Substitutions in an antibody Fv against a VapC family toxin

The target is a type II toxin-antitoxin system VapC family toxin from Chloroflexota: MREIFADACFWIAFLNPRDAWHEVARLLYREYSSRRILTSEMVLAETLNFMSGYGAQGRLAAVNLIRGFEHTTNVKVAPQSSEQFWNAVDLYNSRPDQEWGFVDCASFQLMQAYGIREALTNDHHFTQAGFTILM

The starting Fv, with heavy (HC) and light (LC) chains each numbered sequentially: VH: EVQLVESGGGLVQPKGSLKLSCAASGFTFSEYNMNWVRQAPGKGLEWVARIRDKDHNYVTYYADSVKDRFTISRDDSQSMLYLQMNNLKTEDTAMYYCVRSGFDYWGQGTSVTVSS VL: DIQMTQSPASLSASVGETVTITCRASGNIGDNLAWFQQKQGKSPQLLVYNADILADGVPSRFSGSGSGTQYSLKINSLQPEDFGSYYCQHYDYSSVTFGGGTKLEIK

Backbone model:
Amino acid sequence: MREIFADACFWIAFLNPRDAWHEVARLLYREYSSRRILTSEMVLAETLNFMSGYGAQGRLAAVNLIRGFEHTTNVKVAPQSSEQFWNAVDLYNSRPDQEWGFVDCASFQLMQAYGIREALTNDHHFTQAGFTILM
Amino acid sequence: EVQLVESGGGLVQPKGSLKLSCAASGFTFSEYNMNWVRQAPGKGLEWVARIRDKDHNYVTYYADSVKDRFTISRDDSQSMLYLQMNNLKTEDTAMYYCVRSGFDYWGQGTSVTVSS
Amino acid sequence: DIQMTQSPASLSASVGETVTITCRASGNIGDNLAWFQQKQGKSPQLLVYNADILADGVPSRFSGSGSGTQYSLKINSLQPEDFGSYYCQHYDYSSVTFGGGTKLEIK
């Protein structure tokens, strides 16, 4: 099975019962439990930052999700490196014609490096970068 | 098929040392965190130690009961997991299991008996 | 440190019955809970992870539920092969804690 990438909007939808995509995210996570899911420390940082405004329960839910990834067999969290950071800065700077955020740029480069073409996201920036979105 | 085969158990005296090994096959060993879990005769399961994968610099974690006495290590080139056990106590007597992250595959265990 | 309190410690039941085993965590652990079955003389086998996801090959008569601090494993329509010991497990990045276990015996 081919690997898939998971973006912050997927994790946020997964965590937040009031997100319009919540039920879809929960279903997709269960359906892809036999596939390898790649995510990154940058994506998780973005997820934590977003959940910071959701009170003690929302904050703890995000922390518990991330703590569980260290134990799972199908979710891999790519570690952050300085090289990845500066490569993403370069991509960010090289596309002034696009509105791609920094984390998106890092994600696109990570997907290219792993040969991943599909993403758990509803963010159209992934489509603009040539990837298939699954939400 | 995923296989984990432990070896190196046996009878050892208190304050002695023993090194357990686990040979892994059927999966990309370097991509998995690895664990040791033990079970004293007639007792429940007790997690012992974890070593993270290569991408996370092989960081290690230990249960309080074995900290500073046991050392978990791995050799990704040979797909081997190890547990060096020093200053052994009778309460370390147990079946020792090699377990990969996710805890979906366990070895059959190797028996360690610490007795005079 | 998270402590896991599993109950009952032992349970007798007849084939065809439905049984429930519970685990209580000392703090909120979210979905970071698994259930294992161990038959006498064998290694443990994963039944459920993420509190309610059945592991591959596990019969649908097993189900996990719960959130926060209270979790349950339910076994519908017990079969002869279901007897043995059951353990809950909390996991995070730095540590793993098992419950004390439940021995399920045929009546």

All structures and outcomes here are computed rather than measured, with each effect drawn from a comparison of predicted interfaces.

1. What does LC D52E do, where the aspartate forms a salt bridge with target R30? Predicted binding is essentially unchanged, and the starting design remains the running best. The glutamate makes the same bridge, so either length of acid seems to fit.

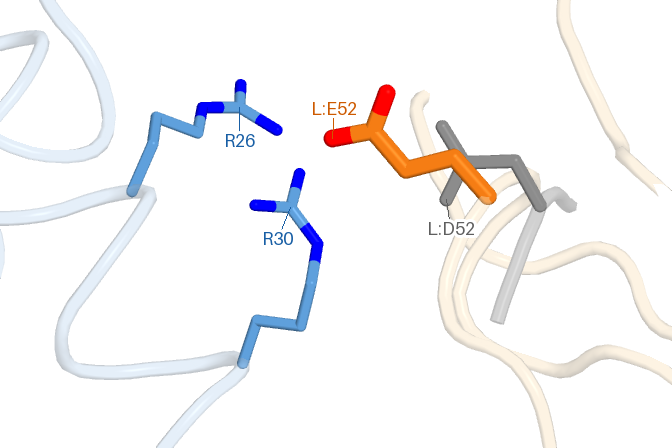
LC D52E near target R26 and R30, with the old side chain gray, the new one orange and target residues blue. Only one of the repeated predictions is pictured each time, with dashes for its possible hydrogen bonds; the text follows the consensus of the predictions, so the two can differ.

2. What if LC D52E is paired with LC Y49H, at a framework position that grazes target S33? This variant is a better predicted binder and becomes the running best. The histidine still only brushes S33, but the glutamate now bridges target R26 as well as R30, and HC R52 settles against target E70. Since LC D52E alone changes little, the histidine probably contributes, perhaps indirectly.

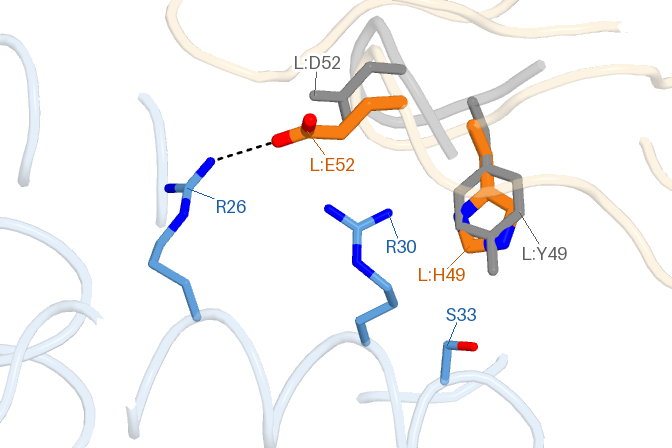
LC D52E and LC Y49H with target R26, R30 and S33.

3. HC S101 lightly touches target E70, H71 and T73, while LC Y91 rests against target G68 and H71. How do HC S101A and LC Y91Q fare together? They come out far behind in the prediction. No reliable bound arrangement emerges, so new contacts cannot be read. Losing the aromatic ring beside H71 is a plausible cause, though neither substitution is isolated.

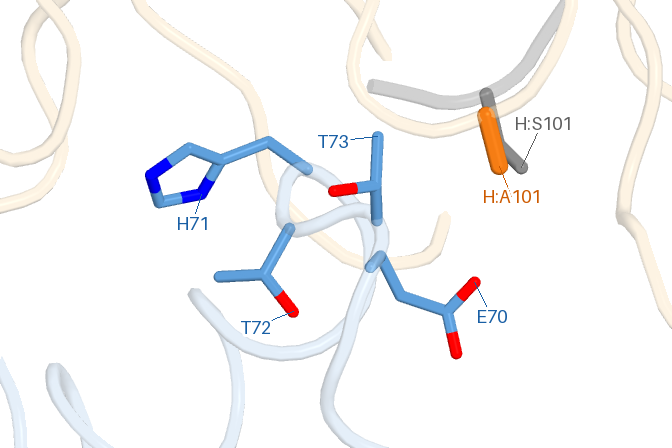
HC S101A with target E70, H71, T72 and T73.

4. HC G102 makes a backbone-to-backbone hydrogen bond with target H71, and LC N32 bonds to the backbone of target N64. What follows from HC G102A with LC N32R? The pair is predicted to weaken binding greatly, and the Fv cannot be placed with confidence. Either larger side chain might crowd a close approach to the target helix.

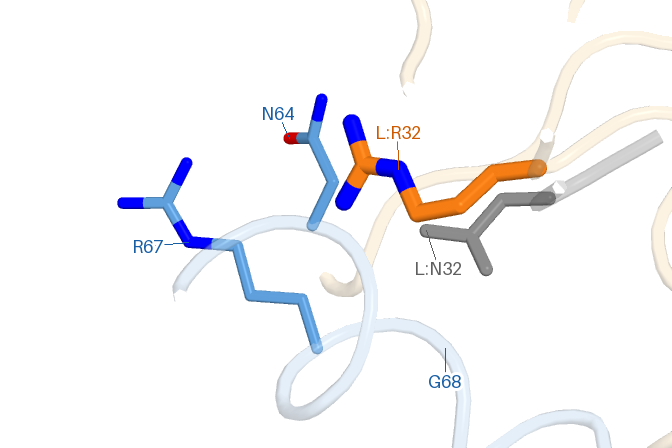
LC N32R with target N64, R67 and G68.

5. LC D92 lies against target R67, and LC V96 scarcely reaches target H71. What comes of LC D92V with LC V96P? They are predicted to boost binding, and both are carried forward. The valine contacts target N64 and R67, and the proline sits against H71. HC R50 gains a salt bridge to target E70 and contact with H71, while HC N33 loses a hydrogen bond to E70, and HC F103 and LC Q89 lose their H71 interactions. Closer nonpolar packing along the helix may explain the gain, but the credit cannot be divided.

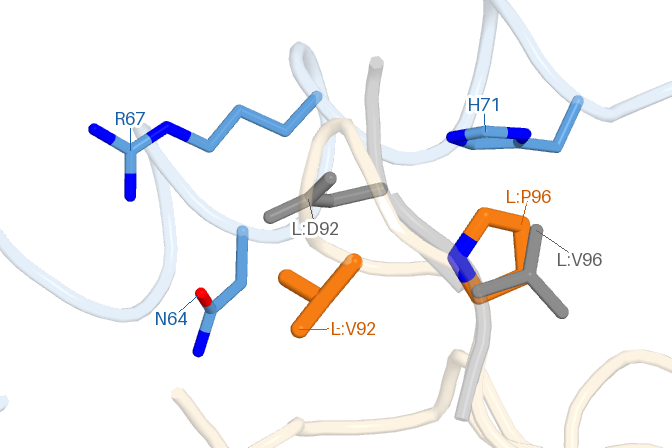
LC D92V and LC V96P with target N64, R67 and H71.

6. What happens when LC D31W replaces an acid that pairs with target R26? The variant is a poorer predicted binder and is set aside. The tryptophan lies against target F14 and R26, but that packing apparently does not repay the lost salt bridge.

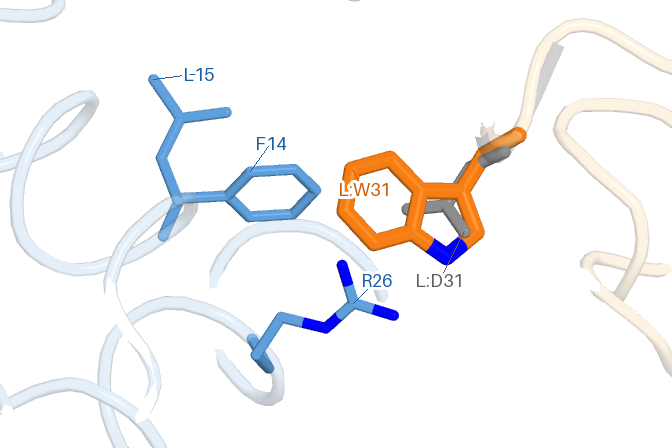
LC D31W with target F14, L15 and R26.

7. LC Y91 contacts target H71, and LC V92 contacts target N64 and R67. What is the effect of LC Y91P with the reversion LC V92D? They are predicted to diminish binding sharply, leaving no dependable model of the complex. Proline removes the aromatic ring and may reshape the loop, although the returning aspartate could share the blame.

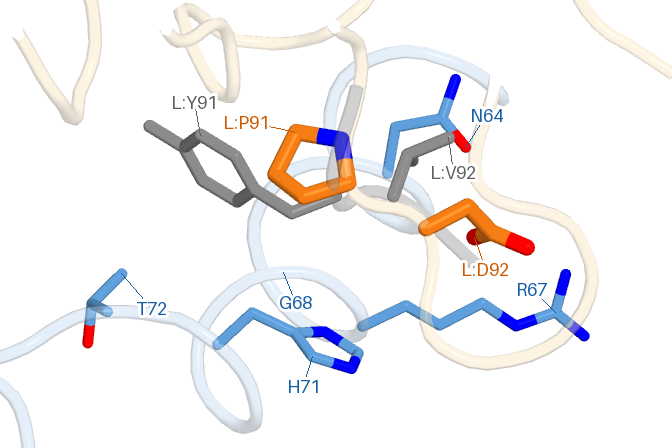
LC Y91P and LC V92D with target N64, R67, G68, H71 and T72.

8. How does HC R52Y fare, where the arginine leans on target E70 and forms a salt bridge with it? It comes out behind in the prediction, so the arginine stays. The tyrosine still touches E70 and hydrogen bonds to it, while HC R50 trades packing for a hydrogen bond at target H71. A neutral hydroxyl is probably a poorer partner for the carboxylate than a positive charge.

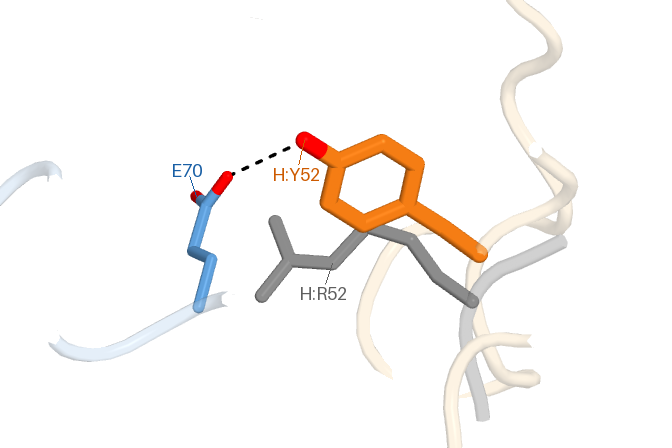
HC R52Y with target E70.

9. What does LC V92Y do, where the valine nestles against target N64 and R67? It gives a far poorer predicted binder than the running best. The tyrosine keeps those contacts and adds a hydrogen bond to N64. LC Y91 gains a backbone hydrogen bond to target H71, but LC N28 loses its own to N64. The bulky ring may displace neighboring loops, though the contacts do not explain so large a drop.

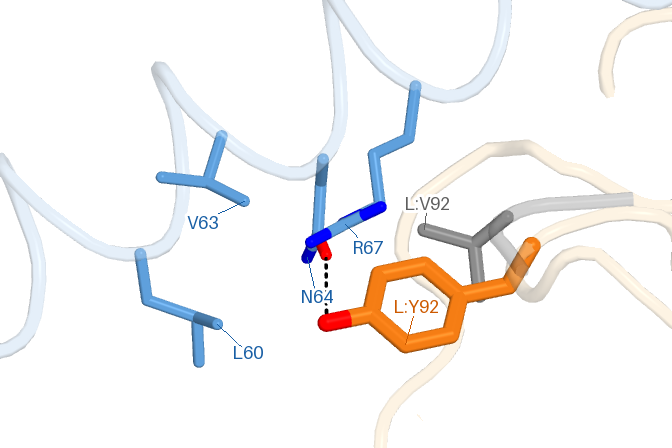
LC V92Y with target L60, V63, N64 and R67.

10. LC Y93 lies along target R67 and bonds through its backbone to target H71. What does LC Y93S change? The prediction comes out about level, and the running best keeps its tyrosine. Serine gives up the R67 packing but retains the backbone bond, suggesting that this ring contributes little.

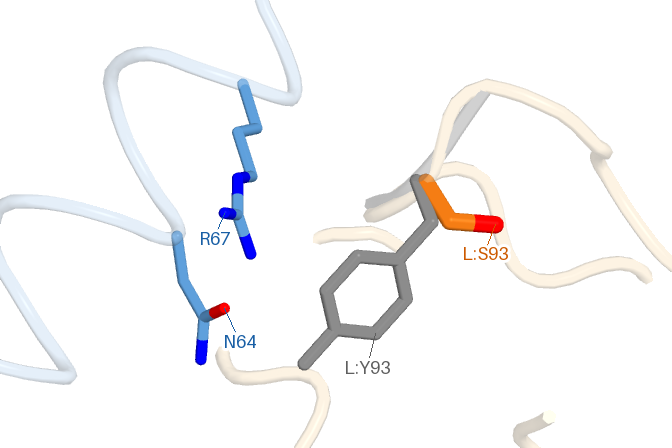
LC Y93S with target N64 and R67.

11. LC H49 just brushes target S33, and LC V92 meets target N64 and R67. What if the reversion LC H49Y accompanies LC V92Y? The variant falls far behind in the prediction. LC Y49 hardly touches S33, LC N50 gains a hydrogen bond to target Y29, and the changes seen with LC V92Y alone recur. That substitution probably suffices to explain the loss.

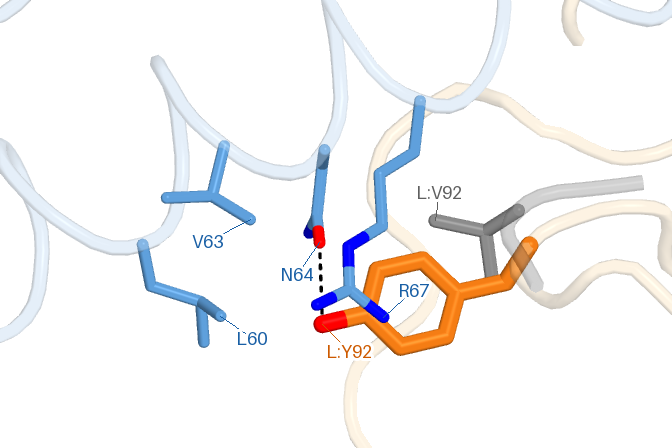
LC V92Y with target L60, V63, N64 and R67.

12. What comes of HC H56Y, where the histidine only skims target V77? It is predicted to strengthen binding and joins the running best. The tyrosine hydrogen bonds to target E41 and the backbone of V77, and rests on target P79. Its longer reach likely delivers a hydroxyl to these polar partners while the ring covers the proline.

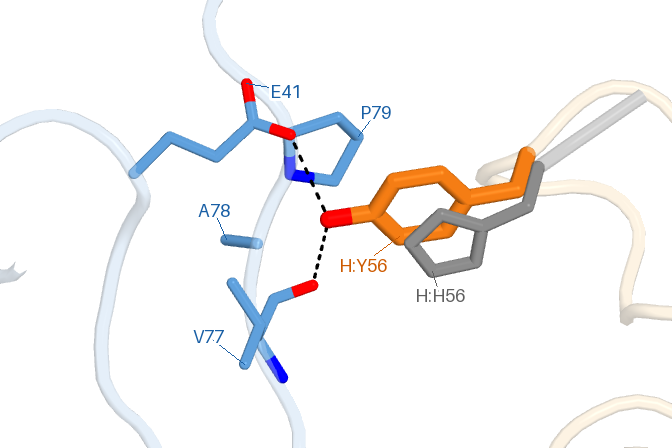
HC H56Y with target E41, V77, A78 and P79.

13. HC D53 forms a salt bridge with target K76, and HC Y56 engages target E41, V77 and P79. How do HC D53G and HC Y56F fare? They are predicted to weaken binding severely. The glycine has no stable target contact, and the phenylalanine merely lies against V77. LC N28 also loses a hydrogen bond to target N64. The missing charge and missing hydroxyl may both matter.

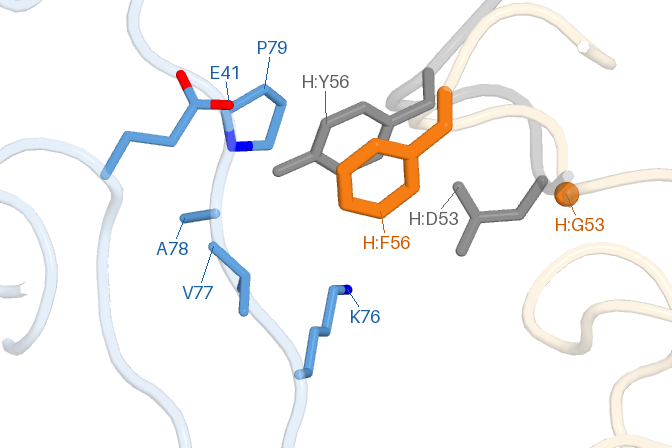
HC Y56F and HC D53G with target E41, K76, V77, A78 and P79.

14. What if that same tyrosine is changed by HC Y56L, alongside HC G102S at the glycine bonded to the backbone of target H71? The result is a much poorer predicted binder. The leucine finds no lasting partner, and HC D55 loses contact with target P79. The serine keeps the backbone bond and adds contact with target T72 and T73. Lost tyrosine interactions seem the likelier cause, but the serine is not tested alone.

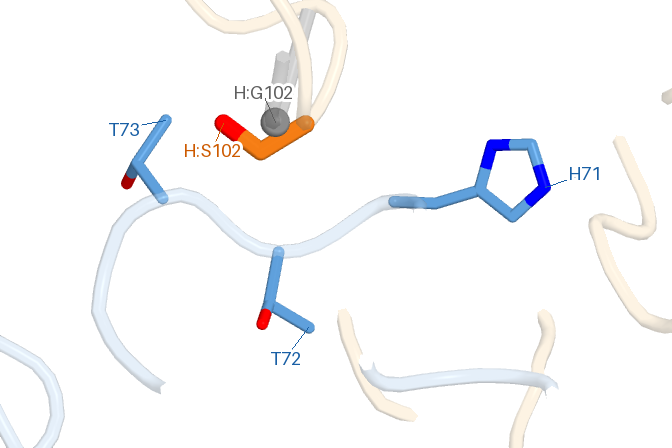
HC G102S with target H71, T72 and T73.

15. HC Y32 rests on target T73, and HC R52 pairs with target E70. What do HC Y32R and HC R52Y do together? They are predicted to diminish binding greatly. The new arginine hardly reaches T73, and the new tyrosine offers E70 only a hydrogen bond. HC R52Y costs less on its own, in an earlier background, so losing the ring at HC 32 probably adds to the damage.

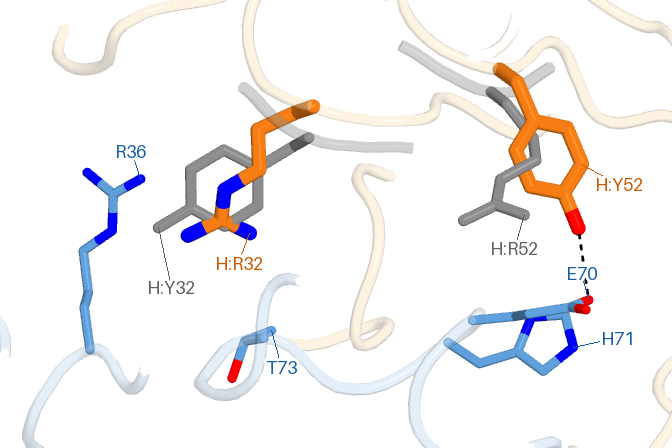
HC R52Y and HC Y32R with target R36, E70, H71 and T73.

The best design overall is variant 12, carrying HC H56Y with LC Y49H, D52E, D92V and V96P. It is a far better predicted binder than the start, and its interface is modelled with moderate confidence: VH: EVQLVESGGGLVQPKGSLKLSCAASGFTFSEYNMNWVRQAPGKGLEWVARIRDKDYNYVTYYADSVKDRFTISRDDSQSMLYLQMNNLKTEDTAMYYCVRSGFDYWGQGTSVTVSS VL: DIQMTQSPASLSASVGETVTITCRASGNIGDNLAWFQQKQGKSPQLLVHNAEILADGVPSRFSGSGSGTQYSLKINSLQPEDFGSYYCQHYVYSSPTFGGGTKLEIK

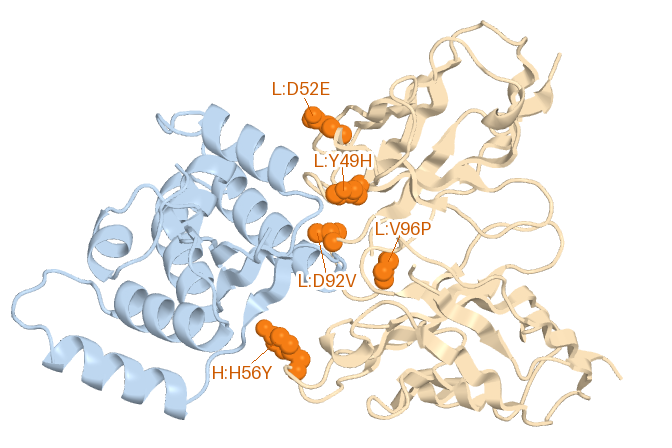
The final complex, with the target pale blue, the binder pale orange and side chains that differ from the start as orange spheres.

The predictions favor a binder that matches this target's charges: arginines at HC 50 and 52 for target E70, acids at HC 53 and 55 for target K76, and acids at LC 31 and 52 for target R26 and R30. Along the target helix from N64 to H71, they favor compact nonpolar residues at LC 92 and 96 beside the aromatic LC Y91. Tyrosine suits HC 56, where it offers both packing and hydrogen bonds, and probably HC 32, against target T73. LC 93 tolerates serine.

The predictions disfavor trading the salt bridges of LC D31 or HC R52 for aromatic contacts, or placing a bulky ring at LC 92. Changes at HC G102, LC N32 and LC Y91 also look risky, although that evidence comes only from paired substitutions.